Nanobody design against ZapD

Target, cell division protein ZapD from Thioalkalivibrio: MSQSLTFEQPLHERVRLLLRLEALNARFGDALESGRAFDHHEALVSLVDIYALVTRVDIKRELMGEIERQTVNLTRLANQPGIDADRFRETMDAQKRLHDALEEQAGALDHRVRGSEFFSSVRQRMALPGGAFDFDLPIYHYWLAQPNQARTELLLEWFQPLNTVAEATAQVLRYMRHSGNAEPVTAEDGYFERNLDTAHAWQLIRVTVDPALGVYPEISGGRQRFTVRFFAPGDFRERPVPAHVDVPFRLCCCAI

Starting nanobody, numbered sequentially along the chain: EVQLVESGGGLVQAGDSLRLSCTASGRISDVFAMAWFRQAPGKEREFVSVISLSSGATDYADSVRGRFSISADSAKNTVYLQMNSLKPEDTAVYYCAVARWFRPGYNGLASHYQHWGQGTQVTVSS

Structure prediction before any mutation:
């Protein structure tokens, strides 16, 4: 079977924030679902990073703003022929419910971890190389030895205030990714460029390539123009070199 | 602890409709997804449908899409599964389950759910 690998370049700082949050949520969730003690350490590391990210910015305002922006754009698209009226209504209802849930959520997102000396002590130790060893934090070593269900319960308790934020992040990015049409293109001599029509508020560039081709793309540029340049990494021991061959890939420019 | 009580199962003929309900009680403030799974004799438990309690977003197994509809009544802490155009292949014990995270890509996995009901039997005769 052929494989594909997708690379994404955010064109807006809000989109960059959401992609980072999505990645951290995925790391937390995958580690949590594994159920192994070593993976639950990683889940906790991810949770510390999530809270570090969402306390530096007003993530609720960012998500509510993006939902509002997407709702306007989706409403404009509702007048097109072939739109499934039931699916459109479901989408608009989901957007409204998440917006209202974010608005109604009172207090700081970190309220369940802010008062936890256990969470704070683990976070503090994680700032040191190798700092969460059993001799440095015996209570943490003890916690890792607890049954999977008990560890899962506490991690989910700490995650609870982030649940609506995580769902909204996933939904916003899902609509954004599905707003563009993937098209086959070729990077001649490993290079591709395109001007972006300024009538659209372009959010995200997606490049999908067969990794068996032995190359990877670097996407750069802004909301008016972007480039894709392919490189050959070899065996990862030397500096990657520009790929001076024609590279077929799929391009998706997302505006919703 | 969350407790789940399913109801509405029974014996029906192919082509009939049936409505299952599941009422959640106890510590429900942290429940974000409610789902239906089913298990036929000699088979593994399989995903049927899920609903997000935050957004109302739904998903369905391909085998029931278009025939089954999931909905929720938050005032009653109850989720419903409306099953239309029933087939003998739909015969199974139907289980209600809850998860503390509505997560696309994982909502179809039994391991994603923290609490399960005892199940209700649905039998569809030809």
């Amino acid at each position: 079977m052929s494989q594909s690998l997708t690379f994404e370049q955010p064109l807006h700082e809000r989109v960059r924030l959401l992609l980072r949050l999505e990645a951290l949520n995925a790391r937390f969730g995958d580690a949590l679902e594994s159920g192994r003690a070593f993976d639950h350490h990683e889940a906790l590391v991810s949770l510390v990073d999530i809270y570090a990210l969402v306390t530096r910015v007003d993530i609720k305002r960012e998500l509510m703003g993006e939902i509002e922006r997407q709702t306007v754009n989706l409403t404009r698209l509702a007048n097109q022929p072939g739109i499934d009226a039931d699916r459109f209504r479901e989408t608009m209802d989901a957007q409204k419910r998440l917006h209202d849930a974010l608005e109604e959520q009172a207090g700081a997102l970190d309220h369940r971890v802010r008062g936890s000396e256990f969470f704070s002590s683990v976070r503090q130790r994680m700032a040191l190389p190798g700092g969460a060893f059993d001799f440095d934090l015996p209570i943490y070593h003890y916690w890792l030895a607890q049954p999977n269900q008990a560890r899962t319960e506490l991690l989910l308790e700490w995650f609870q205030p982030l649940n609506t934020v995580a769902e909204a992040t996933a939904q916003v990015l899902r609509y954004m990714r599905h707003s563009g049409n993937a098209e086959p293109v070729t990077a001649e001599d490993g290079y591709f460029e395109r001007n972006l029509d300024t009538a659209h508020a372009w959010q995200l560039i997606r490049v999908t390539v067969d990794p068996a081709l032995g190359v990877y793309p670097e996407i750069s540029g802004g909301r008016q123009r972007f480039t894709v340049r392919f490189f050959a990494p070899g065996d990862f021991r030397e500096r990657p070199v520009p790929a001076h061959v024609d590279v077929p890939f799929r391009l998706c420019c997302c505006a919703i | 602890e969350v407790q789940l009580v399913e109801s509405g199962g029974g014996l029906v003929q192919a082509g009939d409709s049936l409505r299952l309900s599941c009422t959640a009680s106890g510590r429900i403030s942290d429940v974000f997804a409610m789902a239906w799974f089913r298990q036929a004799p000699g088979k593994e438990r399989e995903f049927v449908s899920v609903i997000s309690l935050s957004s109302g977003a739904t998903d369905y197994a391909d085998s029931v899409r278009g025939r089954f509809s999931i909905s929720a009544d938050s005032a009653k802490n109850t989720v419903y599964l409306q099953m239309n155009s029933l087939k003998p292949e739909d015969t199974a014990v139907y289980y209600c389950a809850v998860a503390r995270w509505f997560r696309p890509g994982y909502n179809g996995l039994a391991s994603h759910y923290q609490h399960w009901g005892q199940g209700t039997q649905v039998t569809v005769s030809s």

All structures and effects on binding described here were predicted by computation, not measured.

1. The swap S55->P in the binder's CDR2 made predicted affinity fall sharply. Serine had rested against target L98 and hydrogen-bonded to target E167. Proline cannot donate a hydrogen bond and restricts the backbone, and either could have unsettled the loop. The candidate had no reliably modelled binding position, so its contacts could not be assessed. The starting design remained the current lead.

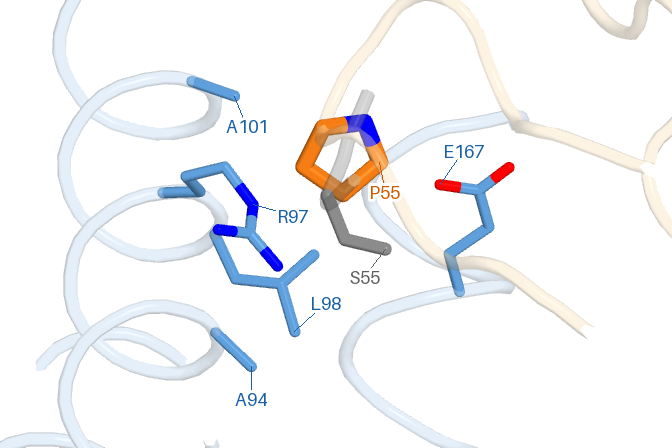
S55->P near target R97, L98 and E167, with the old side chain in gray, the new one in orange and target residues in blue. These views use one predicted model apiece and draw its polar contacts as dashes; the description keeps to bonds found in a majority of the models.

2. With W101->R in CDR3, predicted affinity fell a long way. Tryptophan had lain against target F28, G29 and F159, a largely nonpolar surface. Arginine still reached F28 and F159 and added L156, but lost G29. A flexible, charged side chain was probably a poor substitute for a broad ring among these hydrophobic residues. W101 was retained.

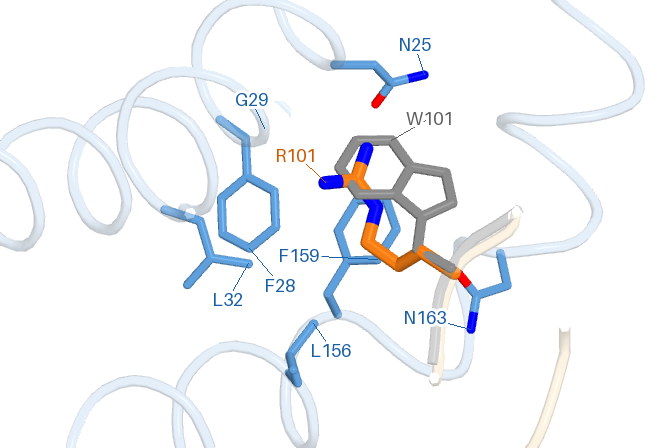
W101->R beside target F28, G29, L156 and F159.

3. Predicted affinity fell for D30->G/F32->V, both in CDR1. The binder's D30 had formed a salt bridge with target R112 and packed against Q160, whereas glycine only grazed Q160. Valine kept the contact that F32 had made with target N163 but not the one with Q160. Binder R100 also lost its salt bridge to target E153. Both swaps trimmed side chains that had been touching the target, so either could have been responsible, and neither was kept.

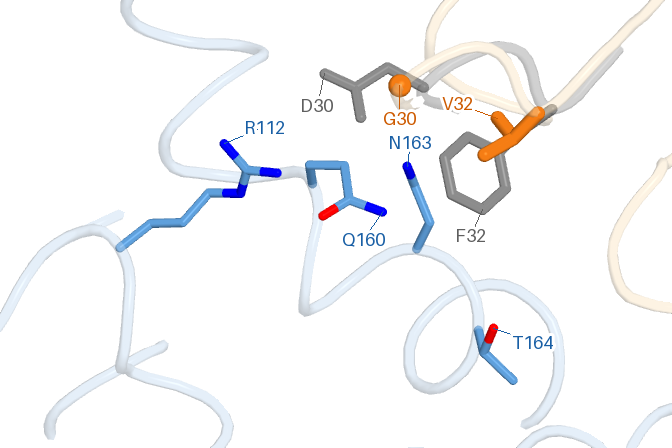
D30->G/F32->V with target R112, Q160 and N163.

4. The next candidate carried G56->L/F102->N, and its predicted affinity fell. In CDR2, leucine packed against target R97, which glycine had only brushed. In CDR3, asparagine touched target E167 as phenylalanine had. Binder F32 gained contact with E167 and W101 with target L32 and L156, while binder D30 and F32 came away from target Q160. These shifts did not clearly explain the decline, although the missing aromatic ring at 102 was a possible cause. The current lead was unchanged.

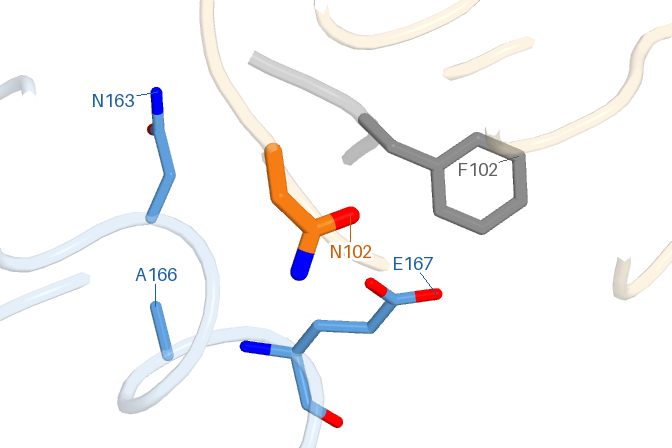
F102->N next to target N163, A166 and E167.

5. S54->T in CDR2 was tried alone, and predicted affinity rose. Serine had made only light contact with target R97, L98, T164 and E167. Threonine did the same and also skimmed A101. Its extra methyl group may have filled a little space or steadied the loop while preserving the hydroxyl, but the contacts changed too little to say. This candidate became the current lead.

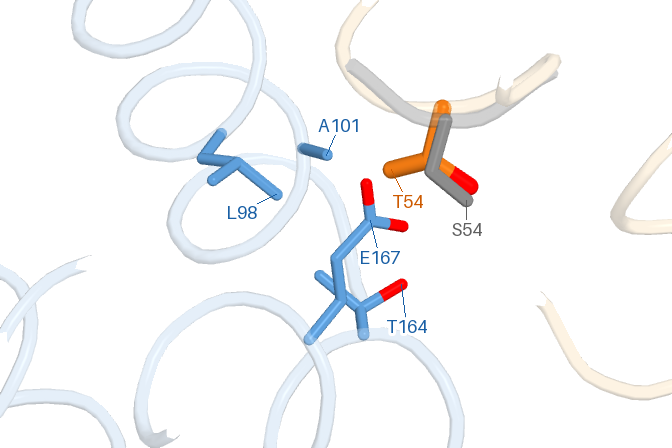
S54->T among target L98, A101, T164 and E167.

6. Predicted affinity rose with the CDR3 pair R100->L/W101->Y. Binder R100 had formed a salt bridge with target E153 but had also sat near the like charge of target R112. Leucine had neither interaction, and kept the packing against target L156 and the backbone hydrogen bond to N163. Tyrosine held on to target F159, traded F28 and G29 for L32, E33 and L156, and hydrogen-bonded to E33.

Nearby, binder F102 gained a backbone hydrogen bond to N163 and contact with target A166, and binder F32 shifted from Q160 to E167. Binder R103 and Y106 lost hydrogen bonds to the target's A26 backbone and D30, respectively. Relief of charge repulsion and a ring with a well-placed hydroxyl were both plausible benefits, but they could not be separated. Both swaps were carried forward.

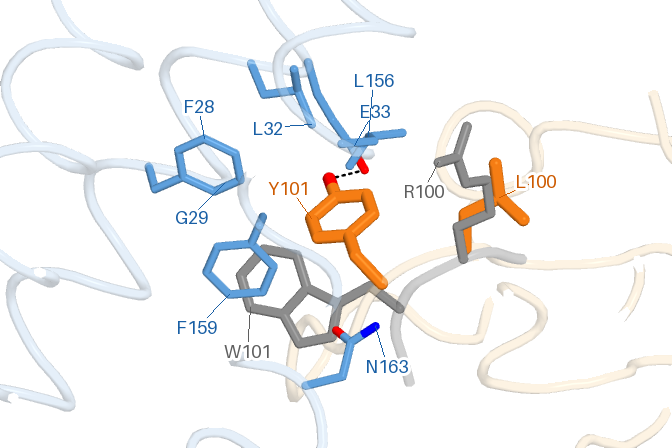
R100->L/W101->Y with target L32, E33, L156, F159 and N163.

7. For S52->R/Y106->R/L109->K, predicted affinity rose. At position 52 in CDR2, a hydrogen bond to target E167 became a salt bridge. In CDR3, Y106 had been only marginally in touch with target D30, while arginine formed salt bridges with both D30 and E33. L109 had grazed E33, and lysine made no lasting contact. Binder R103 lost its hydrogen bond to the backbone of target G29. Pairing arginines with the target's acidic side chains was the likeliest source of the gain, though this candidate could not apportion it. All three swaps entered the current lead.

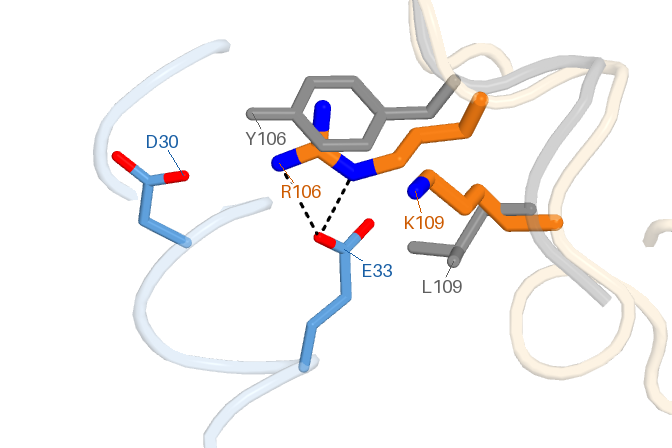
Y106->R/L109->K near the target's D30 and E33.

8. Combining D30->Q/Y101->R/R106->T caused a large fall in predicted affinity. Glutamine at binder position 30 still packed against target Q160 but, being neutral, lost the salt bridge to R112. Threonine at 106 made no stable contact, giving up the bridges to target D30 and E33. Arginine at 101 stayed against target L32, L156 and F159 and turned the hydrogen bond to E33 into a salt bridge, and binder R103 regained its bond to the G29 backbone. Those gains apparently did not offset the lost charge pairs and aromatic ring. The candidate was discarded.

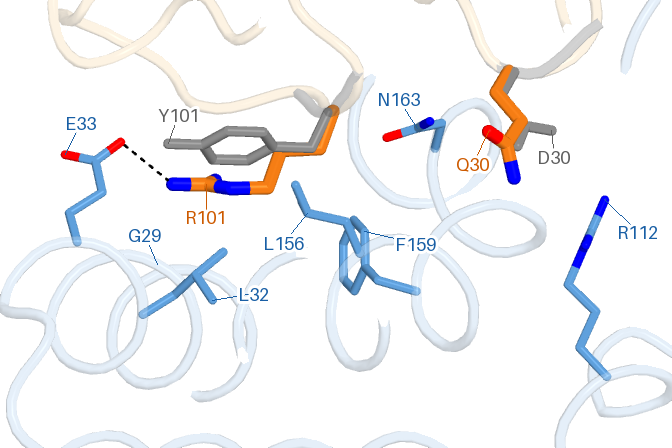
D30->Q/Y101->R with target L32, E33, R112, L156 and F159.

9. F102->N, this time on its own, sent predicted affinity steeply down. Phenylalanine had packed against target A166, E167 and A170. Asparagine kept the backbone hydrogen bond to N163 and touched A166 and E167, but did not reach A170. Among other shifts, binder R52 lost its salt bridge to E167, and R103 moved its packing from target G29 and E33 to A26. Small alanines leave room on a helix face for a large hydrophobic ring, which asparagine probably could not replace. This also fitted the fall in candidate 4, and F102 stayed.

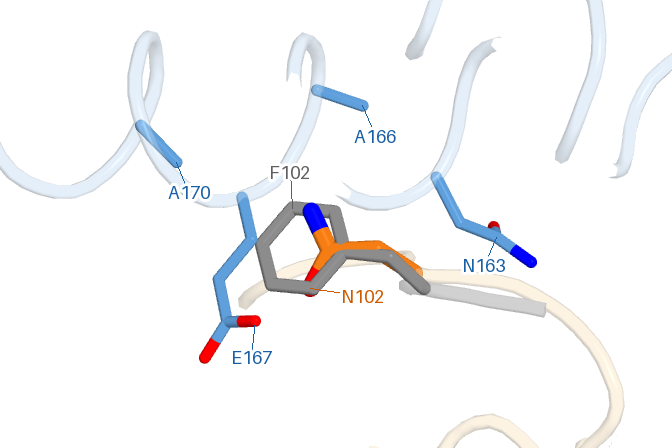
F102->N against target N163, A166, E167 and A170.

10. Predicted affinity fell heavily with S29->Y/S55->T/Y101->V. In CDR1, S29 had just brushed target Q160, and tyrosine found no steady partner. Threonine at 55 packed against target R97 and L98 and made a backbone hydrogen bond with R97, but lacked the serine's bond to E167. Valine at 101 touched target L156, F159 and Q160, losing L32 and the hydrogen bond to E33. The missing bonds to the glutamates and the missing ring were all plausible causes. None of these swaps was adopted.

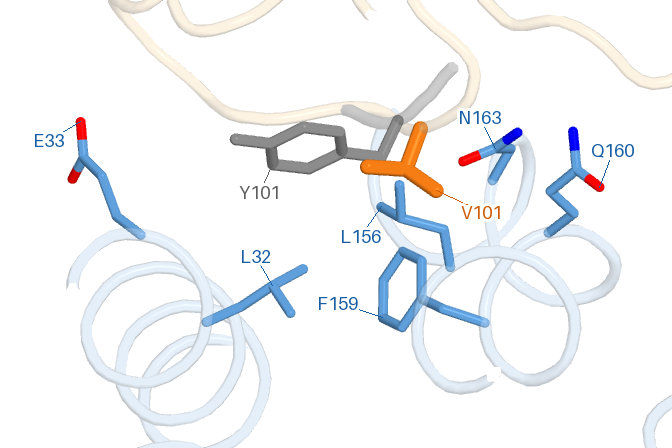
Y101->V with target L32, E33, L156, F159 and Q160.

11. The single swap T54->D produced a large fall in predicted affinity. Threonine had sat lightly against target R97, L98, A101, T164 and E167, and aspartate placed a negative charge close to E167. Repulsion was the likely cause, especially as binder R52 and S55 both bonded to that glutamate in the current lead. Even a position with faint contacts could evidently be sensitive to charge. T54 was kept.

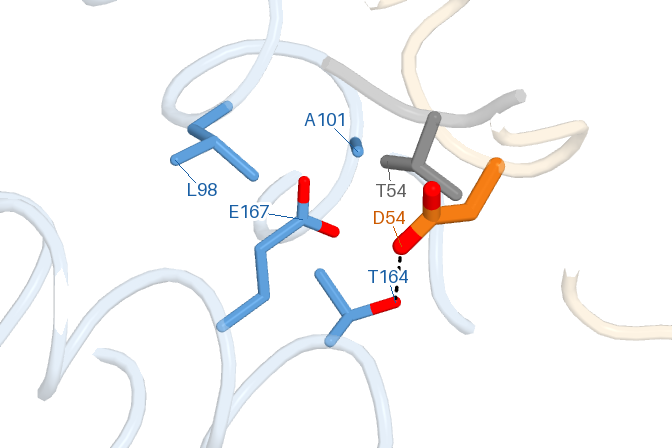
T54->D near target L98, A101, T164 and E167.

12. After R52->N, predicted affinity fell. Asparagine hydrogen-bonded to target E167, as the original serine had, in place of arginine's salt bridge. Binder R106 also lost its bridge to target D30, while binder Y101 and R103 picked up some contacts. The result suggested that a positive partner suited E167 better than a neutral one here, and that R52 had contributed to the rise in candidate 7. The current lead stood.

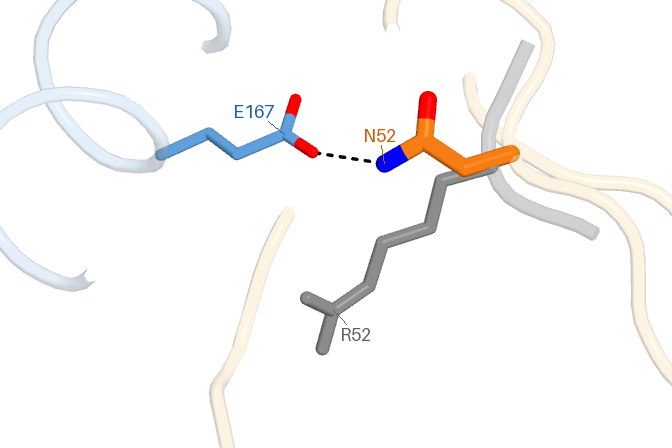
R52->N facing target E167.

13. K109->R left predicted affinity about level. Neither side chain held a steady contact with the target, and both were positively charged, so there was little reason to expect a difference. The current lead kept K109.

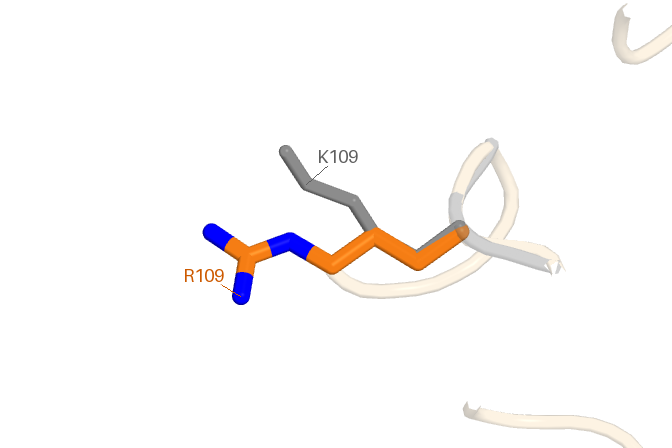
K109->R, with no target residue close enough to be drawn.

14. With L100->V, predicted affinity hardly moved. Valine preserved both the packing against target L156 and the backbone hydrogen bond to N163, so the smaller aliphatic side chain seemed sufficient. Binder D30 lost contact with target Q160 and binder R52 lost its salt bridge to E167 without an evident cost, a caution against reading too much into any single modelled contact. L100 remained in place.

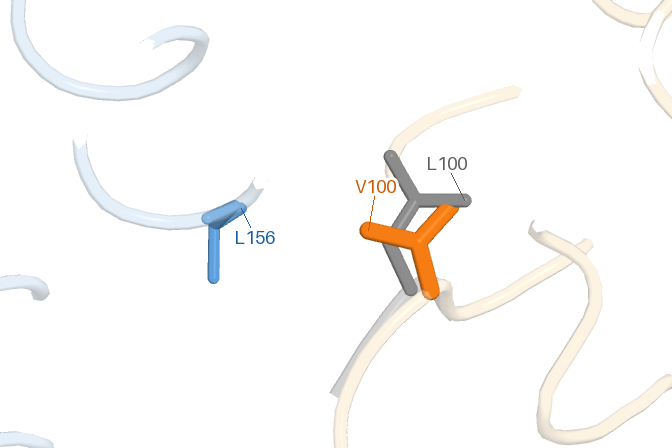
L100->V beside target L156.

15. The CDR2 swaps S55->M/G56->D made predicted affinity fall. Methionine packed against target R97 and L98 and formed a backbone hydrogen bond with R97, but gave up the hydrogen bond to E167. Aspartate, like glycine, only grazed R97 and formed no salt bridge with it. Binder R106 lost its bridge to target D30, while Y101 and R103 gained contacts. The missing bond to E167 echoed candidate 10, although replacing the flexible glycine could also have mattered. Both swaps were dropped.

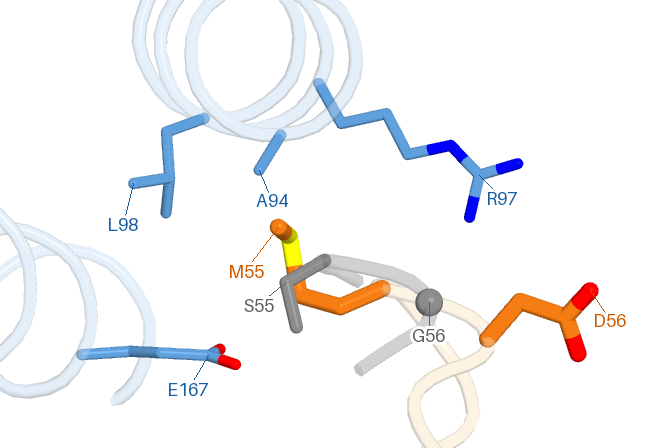
S55->M/G56->D near target R97, L98 and E167.

The best design overall was candidate 7, which differed from the start by S52->R/S54->T/R100->L/W101->Y/Y106->R/L109->K. Its predicted affinity was far higher than that of the starting nanobody, and its interface was modelled with confidence.

Final sequence: EVQLVESGGGLVQAGDSLRLSCTASGRISDVFAMAWFRQAPGKEREFVSVIRLTSGATDYADSVRGRFSISADSAKNTVYLQMNSLKPEDTAVYYCAVALYFRPGRNGKASHYQHWGQGTQVTVSS

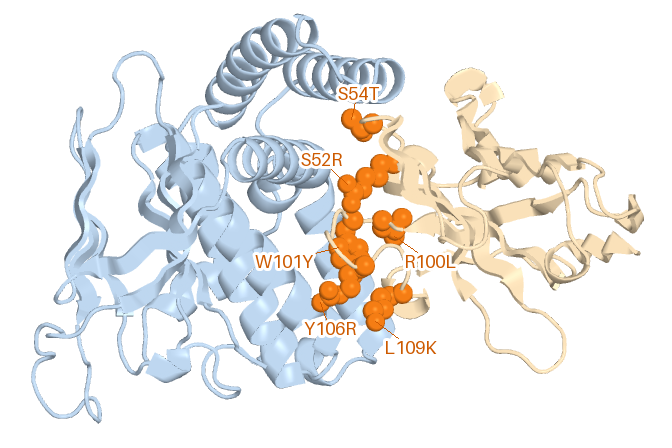
The whole final complex, with the target in pale blue, the binder in pale orange and side chains that differ from the start as orange spheres.

Against this helical, largely acidic site, the predictions favored aromatic rings flanked by positive charges. Binder position 101 did best with a ring against target L32, L156 and F159, with tyrosine also bonding to E33. Position 102 called for phenylalanine over target A166, E167 and A170. At 100, either leucine or valine served against target L156. The favored charge pairs joined binder R52 to target E167, binder R103 and R106 to target D30 and E33, and binder D30 to target R112, although only position 52 was tested alone. Near E167, small hydroxyl side chains were preferred, threonine at 54 and serine at 55, while lysine and arginine were interchangeable at 109.

The predictions argued against an acidic residue at binder position 54, proline at 55 and asparagine at 102. Every candidate that replaced S55, removed the ring at 101 or neutralized the binder's D30 had lower predicted affinity, though most of these carried other swaps as well.